# Reading an antibody interface with an anti-sigma F factor antagonist, one swap at a time

The target is an anti-sigma F factor antagonist from Oscillospiraceae, a member of a protein family that helps regulate bacterial sporulation. The site takes in a strand, the loop after it and the start of a helix, along with the N-terminus and a second loop. The binder is an antibody Fv.

Target sequence: MRMEYIGTTLVVKLEGEIDQSCAAEIRTDIDRAILLKNAKNLILDFAGVSFMDSSGIGVIIGRYKQMKARGGKTMIIRTQPQVDKILELSGLKKIMDCG

Starting binder: VH: QVQLVQSGAEVKKPGSSVKVSCKASGGSYTLRTVGWVRQAPGQGLEWVGSVNTESGTTNYARKFQGRVTITADKSSNIAYMELTSLRFEDTAVYYCARVHHFGIAQESSGPSYKLRVWGQGTTVTVSS VL: QSALTQPPSASGSPGQSVTISCTGTYNDIGRYDAVSWYQQHAGKVPKLMIFEVSRRPSGVPDRFSGSKSGNTASLTVSGLQAEDEADYYCSSYVDSSNSFVFGGGTKLTVL

This is the structural model for those sequences.
Amino acid sequence: MRMEYIGTTLVVKLEGEIDQSCAAEIRTDIDRAILLKNAKNLILDFAGVSFMDSSGIGVIIGRYKQMKARGGKTMIIRTQPQVDKILELSGLKKIMDCG
Amino acid sequence: QVQLVQSGAEVKKPGSSVKVSCKASGGSYTLRTVGWVRQAPGQGLEWVGSVNTESGTTNYARKFQGRVTITADKSSNIAYMELTSLRFEDTAVYYCARVHHFGIAQESSGPSYKLRVWGQGTTVTVSS
Amino acid sequence: QSALTQPPSASGSPGQSVTISCTGTYNDIGRYDAVSWYQQHAGKVPKLMIFEVSRRPSGVPDRFSGSKSGNTASLTVSGLQAEDEADYYCSSYVDSSNSFVFGGGTKLTVL
Repeated sequence: MRMEYIGTTLVVKLEGEIDQSCAAEIRTDIDRAILLKNAKNLILDFAGVSFMDSSGIGVIIGRYKQMKARGGKTMIIRTQPQVDKILELSGLKKIMDCG
Repeated sequence: QVQLVQSGAEVKKPGSSVKVSCKASGGSYTLRTVGWVRQAPGQGLEWVGSVNTESGTTNYARKFQGRVTITADKSSNIAYMELTSLRFEDTAVYYCARVHHFGIAQESSGPSYKLRVWGQGTTVTVSS
Repeated sequence: QSALTQPPSASGSPGQSVTISCTGTYNDIGRYDAVSWYQQHAGKVPKLMIFEVSRRPSGVPDRFSGSKSGNTASLTVSGLQAEDEADYYCSSYVDSSNSFVFGGGTKLTVL
């Protein structure tokens, strides 16, 4: 399992191609893990993500709002160039740290 | 819910060819890698081959080598399977499916591709 | 030969558990966790029930479970219900050939 808790921070390692057909499953898995230990902060590790469409942006935004409502932060790390471009064009880099 | 939509049923004579199309419903869904699976009447599932819509790279099962051509039109987001020199035993339902790896990374295994999103199937009947 | 071997049929009464086997080679099943199971009701499109040997897609009941030992994968359906009557296919993604192999299918009958 590539989810880890570091204090109040949940770290999730995603991989593969994130699209409309799997977004709901990924959302459910992350939300369950947040609730399990009442995580306040979220790190999404994108090292293994080779493709993402607008449904993936929706997953990120939803988790950002959830963490913000709890007084916490959401961070995206280790994006590949094409995913990084999508994050820039979506405006997400203006509201959260991306690396 | 994402669905793949395939072209309609075909009735063909032996020796002719058939070309089946596969398109995503719901506009923004990118096909990426599309696979083709067939099922003859009363029989099991059989892998035909695949195409990567980005690179054009294909993979064909040995049984179909030389008779199948799988292509994709990236601009229209449509994949195609063409089978030539049709025989009676090619009578089957032909499915397209998204060849897909996704999820939370697994520590002990590499990518595991699966077929979750399927087309409705296209019946091809070869009859003289 | 790359075909996966399944029993042609299996049966159980409502509430029982049934296990369907799927045997291949080291390269087909043993080496990687790439086994999937598909359910197909008569006249319907196959539905993914298990992937990566033992994982369930969202929406699949937890009475469906999968496992692997050596070159044999297994699908277990516990608490058998009438709607579980269907054909079941195992498959594996074979990395060396970038392709899928399928079992011959198992017809599950609920008595």

Residues are numbered sequentially along each chain, not by an antibody numbering scheme. Every structure and every effect on binding described here comes from computation rather than experiment. Each mutant is built on, and compared with, the best design so far, called the reference.

## Heavy-chain arginine 32 to leucine

The prediction for this mutant is that binding drops sharply. In the reference, Arg32 of CDR-H1 forms a salt bridge with the target's Glu17 and rests against its Phe51. Leucine offers a greasy surface but no charge, so the lost ion pair is a likely cause. The mutant yields no reliable structure in which to check this.

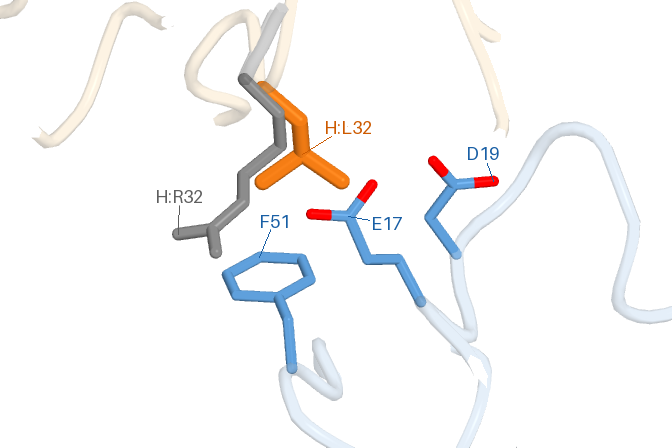
Heavy-chain arginine 32 to leucine, laid onto the reference pose near Glu17, Asp19 and Phe51, with the old side chain gray, the new one orange and target residues blue. Here and below, any dashes link polar atoms that lie close in one sampled model; the description keeps to bonds found in a majority of the models.

## Heavy-chain isoleucine 104 to leucine

This swap does essentially nothing to predicted binding, and the reference stays. Ile104, in CDR-H3, lies against the target's Arg2 and Met3, whereas leucine touches Met1. The two isomers seem to trade one modest contact for another.

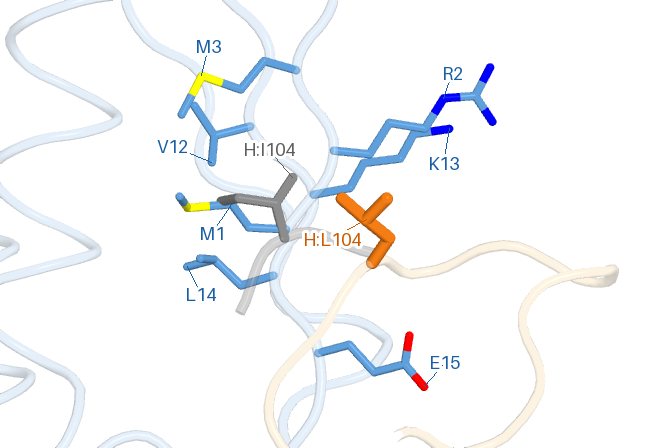
Heavy-chain isoleucine 104 to leucine, with target Met1 to Met3 and Val12 to Glu15.

## Heavy-chain arginine 98 to isoleucine

Modelled against the reference, this mutant is judged far worse. Arg98, at the base of CDR-H3, pairs with both Glu17 and Asp19 of the target. No dependable pose emerges for isoleucine, but it presumably leaves those carboxylates short of a polar partner.

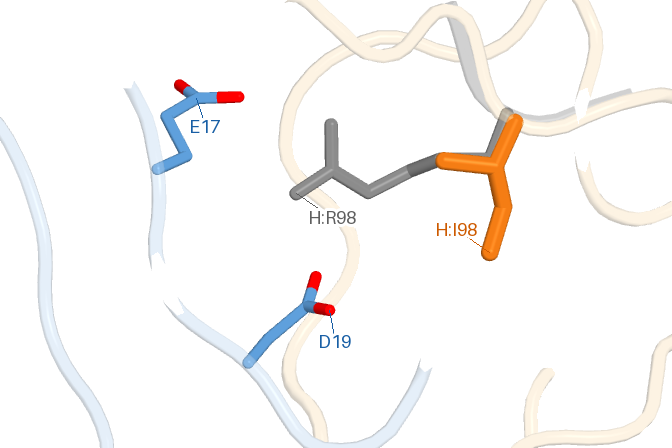
Heavy-chain arginine 98 to isoleucine, laid onto the reference pose beside target Glu17 and Asp19.

## Heavy-chain tyrosine 29 to histidine

As a binder, this mutant is expected to be far inferior to the reference. Tyr29 of CDR-H1 hydrogen-bonds to the target's Asp19 and leans on Asp19 and Ser21. The shorter histidine may be unable to do both, though its placement is too uncertain to tell.

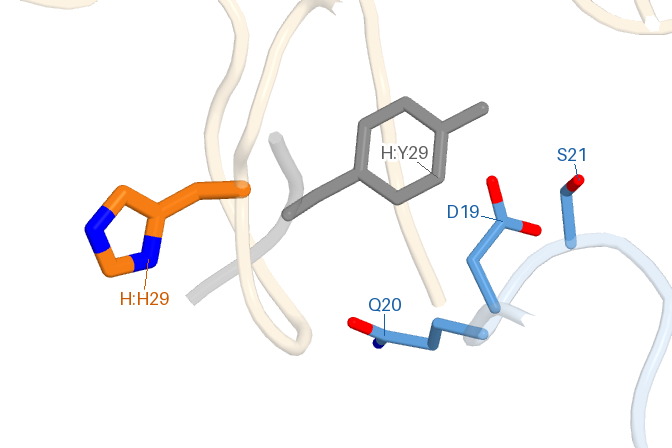
Heavy-chain tyrosine 29 to histidine, laid onto the reference pose beside target Asp19, Gln20 and Ser21.

## Heavy-chain alanine 105 to arginine

The swap makes predicted binding no different, so it is set aside. Ala105 of CDR-H3 touches the target's Arg2, Lys13 and Glu15 and shares a backbone hydrogen bond with Lys13. Arginine gives these up for a salt bridge to Glu15, and gain and loss appear to cancel.

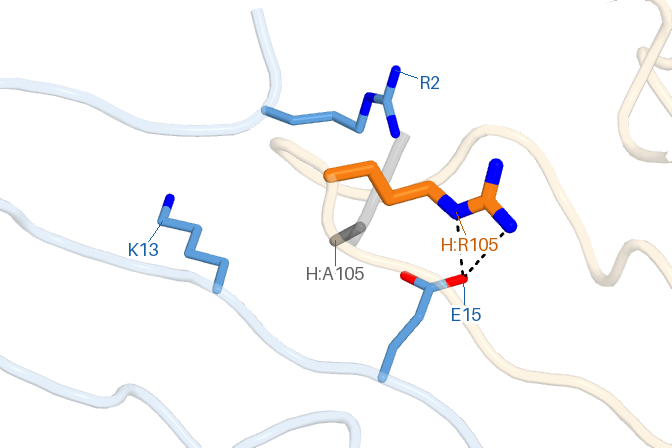
Heavy-chain alanine 105 to arginine, with target Arg2, Lys13 and Glu15.

## Heavy-chain glycine 103 to arginine

Here the computed call is that binding goes up, and the mutant becomes the reference. Gly103 of CDR-H3 offers only a backbone hydrogen bond to the target's Glu15. Arginine keeps it, adds another to Met1, and lies along Glu15 in a salt bridge. Some neighboring contacts are lost, but unlike at position 105, the charge comes without sacrificing the residue's backbone pairing, which may explain the benefit.

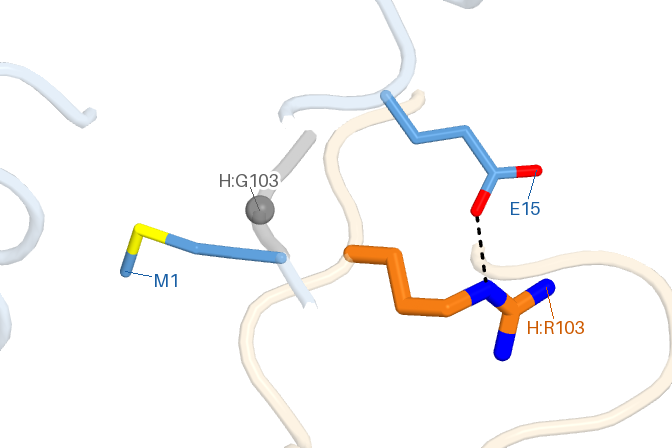
Heavy-chain glycine 103 to arginine, with target Met1 and Glu15.

## Heavy-chain arginine 98 to histidine

The modelled effect on binding is negligible, and Arg98 stays. Salt bridges to the target's Glu17 and Asp19 give way to a hydrogen bond with Glu17, and heavy-chain Tyr29 also lets go of Asp19. However, heavy-chain Arg32 now pairs with Asp19. Both acids thus keep a partner, plausibly softening the loss.

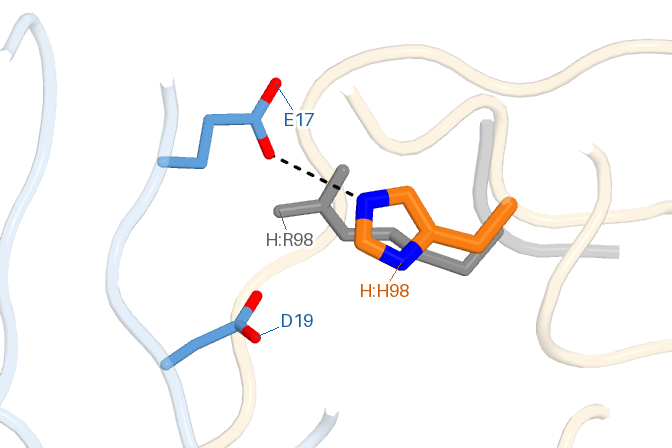
Heavy-chain arginine 98 to histidine, with target Glu17 and Asp19.

## Light-chain serine 58 to tryptophan

This mutant's predicted binding is judged equivalent, so the reference is unchanged. Ser58 of CDR-L2 makes a backbone hydrogen bond to the target's Glu25. Tryptophan instead spreads across Ala24, Glu25 and Thr28 on the target helix and hydrogen-bonds to Thr28. The contacts do not explain why this brings no gain.

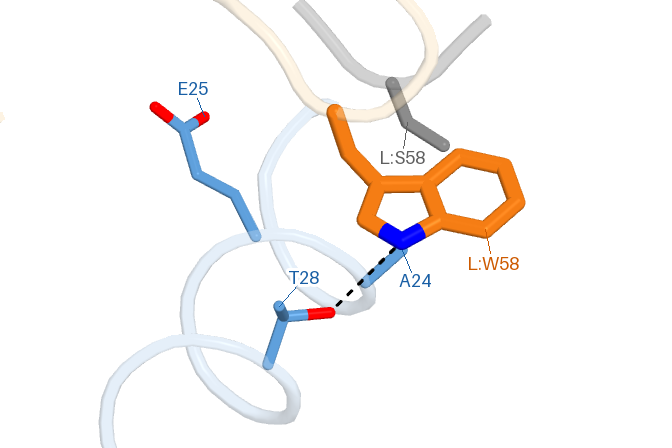
Light-chain serine 58 to tryptophan, with target Ala24, Glu25 and Thr28.

## Heavy-chain isoleucine 104 to tyrosine

In the model, this swap makes the binder far superior, and it is carried forward. In the current reference, Ile104 rests against the target's Glu25. Tyrosine keeps that contact, hydrogen-bonds to Glu25 and pairs its backbone with Met1. A long ring with a polar tip probably suits this partly acidic surface better than a purely aliphatic side chain.

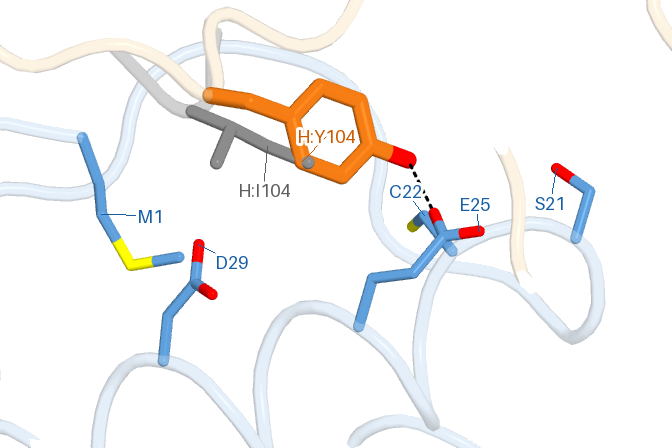
Heavy-chain isoleucine 104 to tyrosine, with target Met1, Ser21, Cys22, Glu25 and Asp29.

## Light-chain phenylalanine 51 to arginine

This swap makes predicted binding stronger and joins the reference. Light-chain Phe51, a framework residue, only grazes the target's Glu25, while arginine forms a salt bridge with it. Charge pairing is the likeliest source of the gain, although heavy-chain His100 and Phe102 also rearrange their contacts.

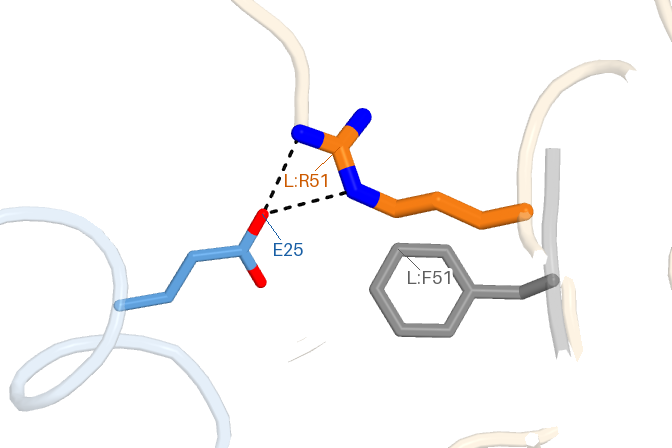
Light-chain phenylalanine 51 to arginine, with target Glu25.

## Heavy-chain arginine 103 to phenylalanine

The forecast here is that binding goes down, so Arg103 remains. Phenylalanine preserves the backbone bond to the target's Glu15 and sits against that residue, but loses the salt bridge. New contacts from heavy-chain Gln106 to the target strand do not compensate. Since glycine also trails arginine, charge seems to matter more than bulk.

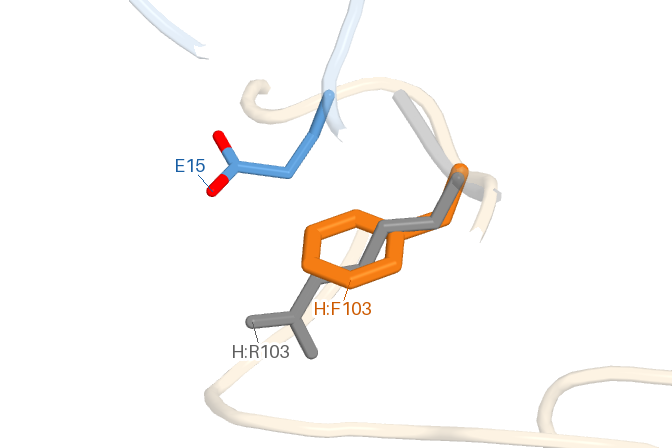
Heavy-chain arginine 103 to phenylalanine, with target Glu15.

## Light-chain arginine 51 to proline

This swap greatly reduces computed binding and is discarded. The salt bridge to the target's Glu25 disappears, and proline makes no lasting target contact. Phenylalanine lacked that bridge too, with a smaller penalty, so proline may also distort the framework backbone.

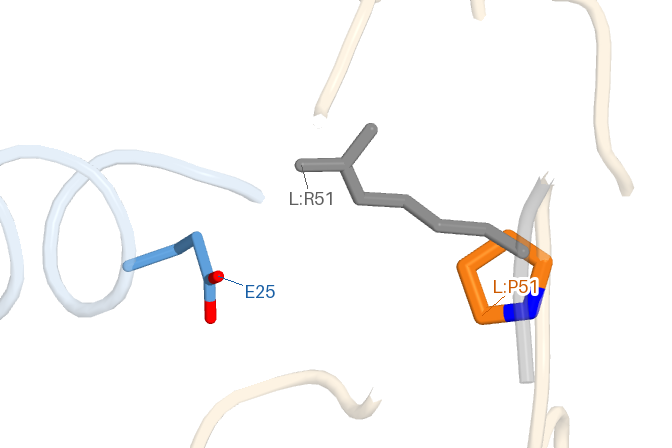
Light-chain arginine 51 to proline, with target Glu25.

## Heavy-chain arginine 98 to tyrosine

Set against the reference, this mutant is predicted to bind worse and is dropped. Tyrosine hydrogen-bonds to the target's Asp19 and touches Ser21, but both salt bridges and the link to Glu17 are gone. Although the backgrounds differ, the swaps at position 98 suggest that serving both acids matters: arginine does so alone, histidine with help, tyrosine only partly and isoleucine not at all.

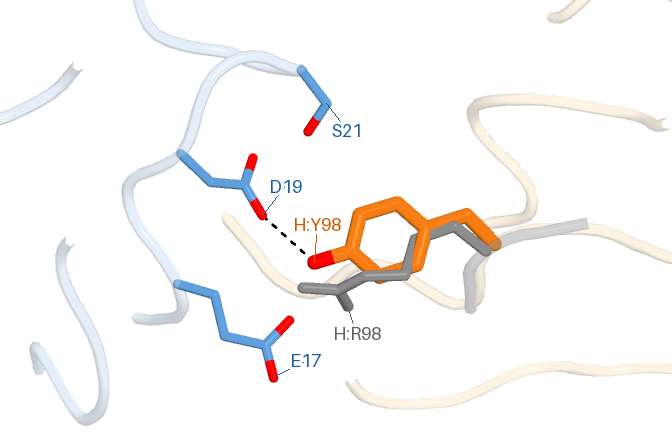
Heavy-chain arginine 98 to tyrosine, with target Glu17, Asp19 and Ser21.

## Heavy-chain phenylalanine 102 to histidine

The model rates this binder far below the reference, so Phe102 stays. This CDR-H3 ring nestles among the target's Leu14, Cys22 and Ile26. Histidine retains only Ile26 and hydrogen-bonds to the Glu15 backbone, while heavy-chain Arg103 loses its own bond there. A polar ring seems to fill this hydrophobic patch poorly and unsettle its neighbors.

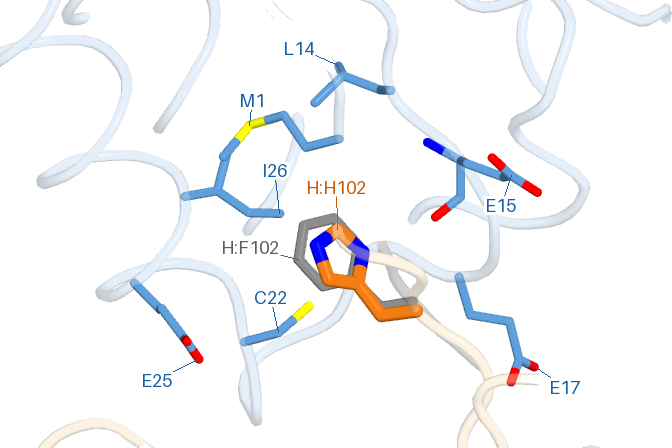
Heavy-chain phenylalanine 102 to histidine, with target residues including Leu14, Glu15, Cys22 and Ile26.

## Heavy-chain histidine 101 to leucine

The swap leaves expected binding about the same and is not kept. His101 of CDR-H3 touches the target's Gly16 and bonds to Glu17 through the backbone. Leucine loses the Gly16 contact but keeps the backbone pairing, suggesting that the main chain does most of the work.

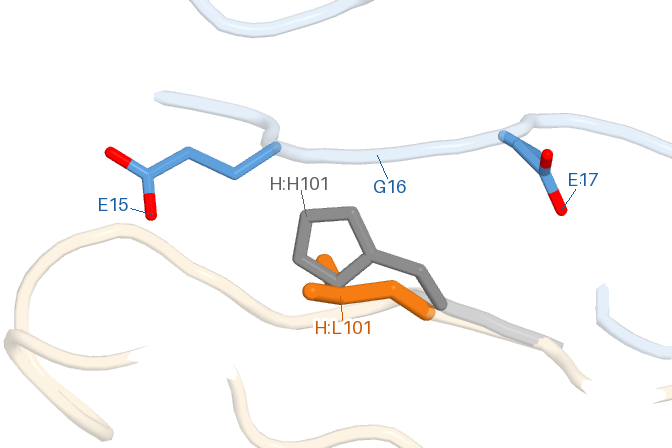
Heavy-chain histidine 101 to leucine, with target Glu15, Gly16 and Glu17.

## The resulting design

The best design carries heavy-chain glycine 103 to arginine, heavy-chain isoleucine 104 to tyrosine and light-chain phenylalanine 51 to arginine. It is predicted to bind far better than the start, with a confidently modelled interface. Here Tyr104 lies against the target's Arg2, Met3, Val12 and Leu14 and hydrogen-bonds to Asp29, so its partners have shifted since it was introduced.

Final binder: VH: QVQLVQSGAEVKKPGSSVKVSCKASGGSYTLRTVGWVRQAPGQGLEWVGSVNTESGTTNYARKFQGRVTITADKSSNIAYMELTSLRFEDTAVYYCARVHHFRYAQESSGPSYKLRVWGQGTTVTVSS VL: QSALTQPPSASGSPGQSVTISCTGTYNDIGRYDAVSWYQQHAGKVPKLMIREVSRRPSGVPDRFSGSKSGNTASLTVSGLQAEDEADYYCSSYVDSSNSFVFGGGTKLTVL

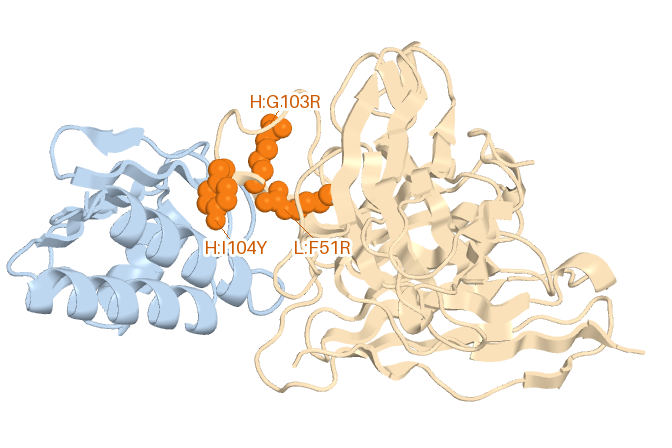
The whole final complex, with the target pale blue, the binder pale orange and side chains that differ from the start as orange spheres.

## What this target wants from a binder

The predictions favor positive charges facing the target's acids: heavy-chain Arg32 and Arg98 at Glu17 and Asp19, heavy-chain Arg103 at Glu15, and light-chain Arg51 at Glu25. They also favor heavy-chain aromatics, with Phe102 in the hydrophobic patch, Tyr104 combining packing with a hydrogen bond, and Tyr29 at Asp19. Backbone bonds from heavy-chain positions 101, 103 and 105 hold CDR-H3 along the target's strand and loop.

They argue against replacing those arginines with nonpolar residues, putting histidine at heavy-chain 29 or 102, and placing proline at light-chain 51. Heavy-chain 101 and 105 and light-chain 58 tolerate the swaps tried but gain nothing, so an added contact does not by itself predict stronger binding.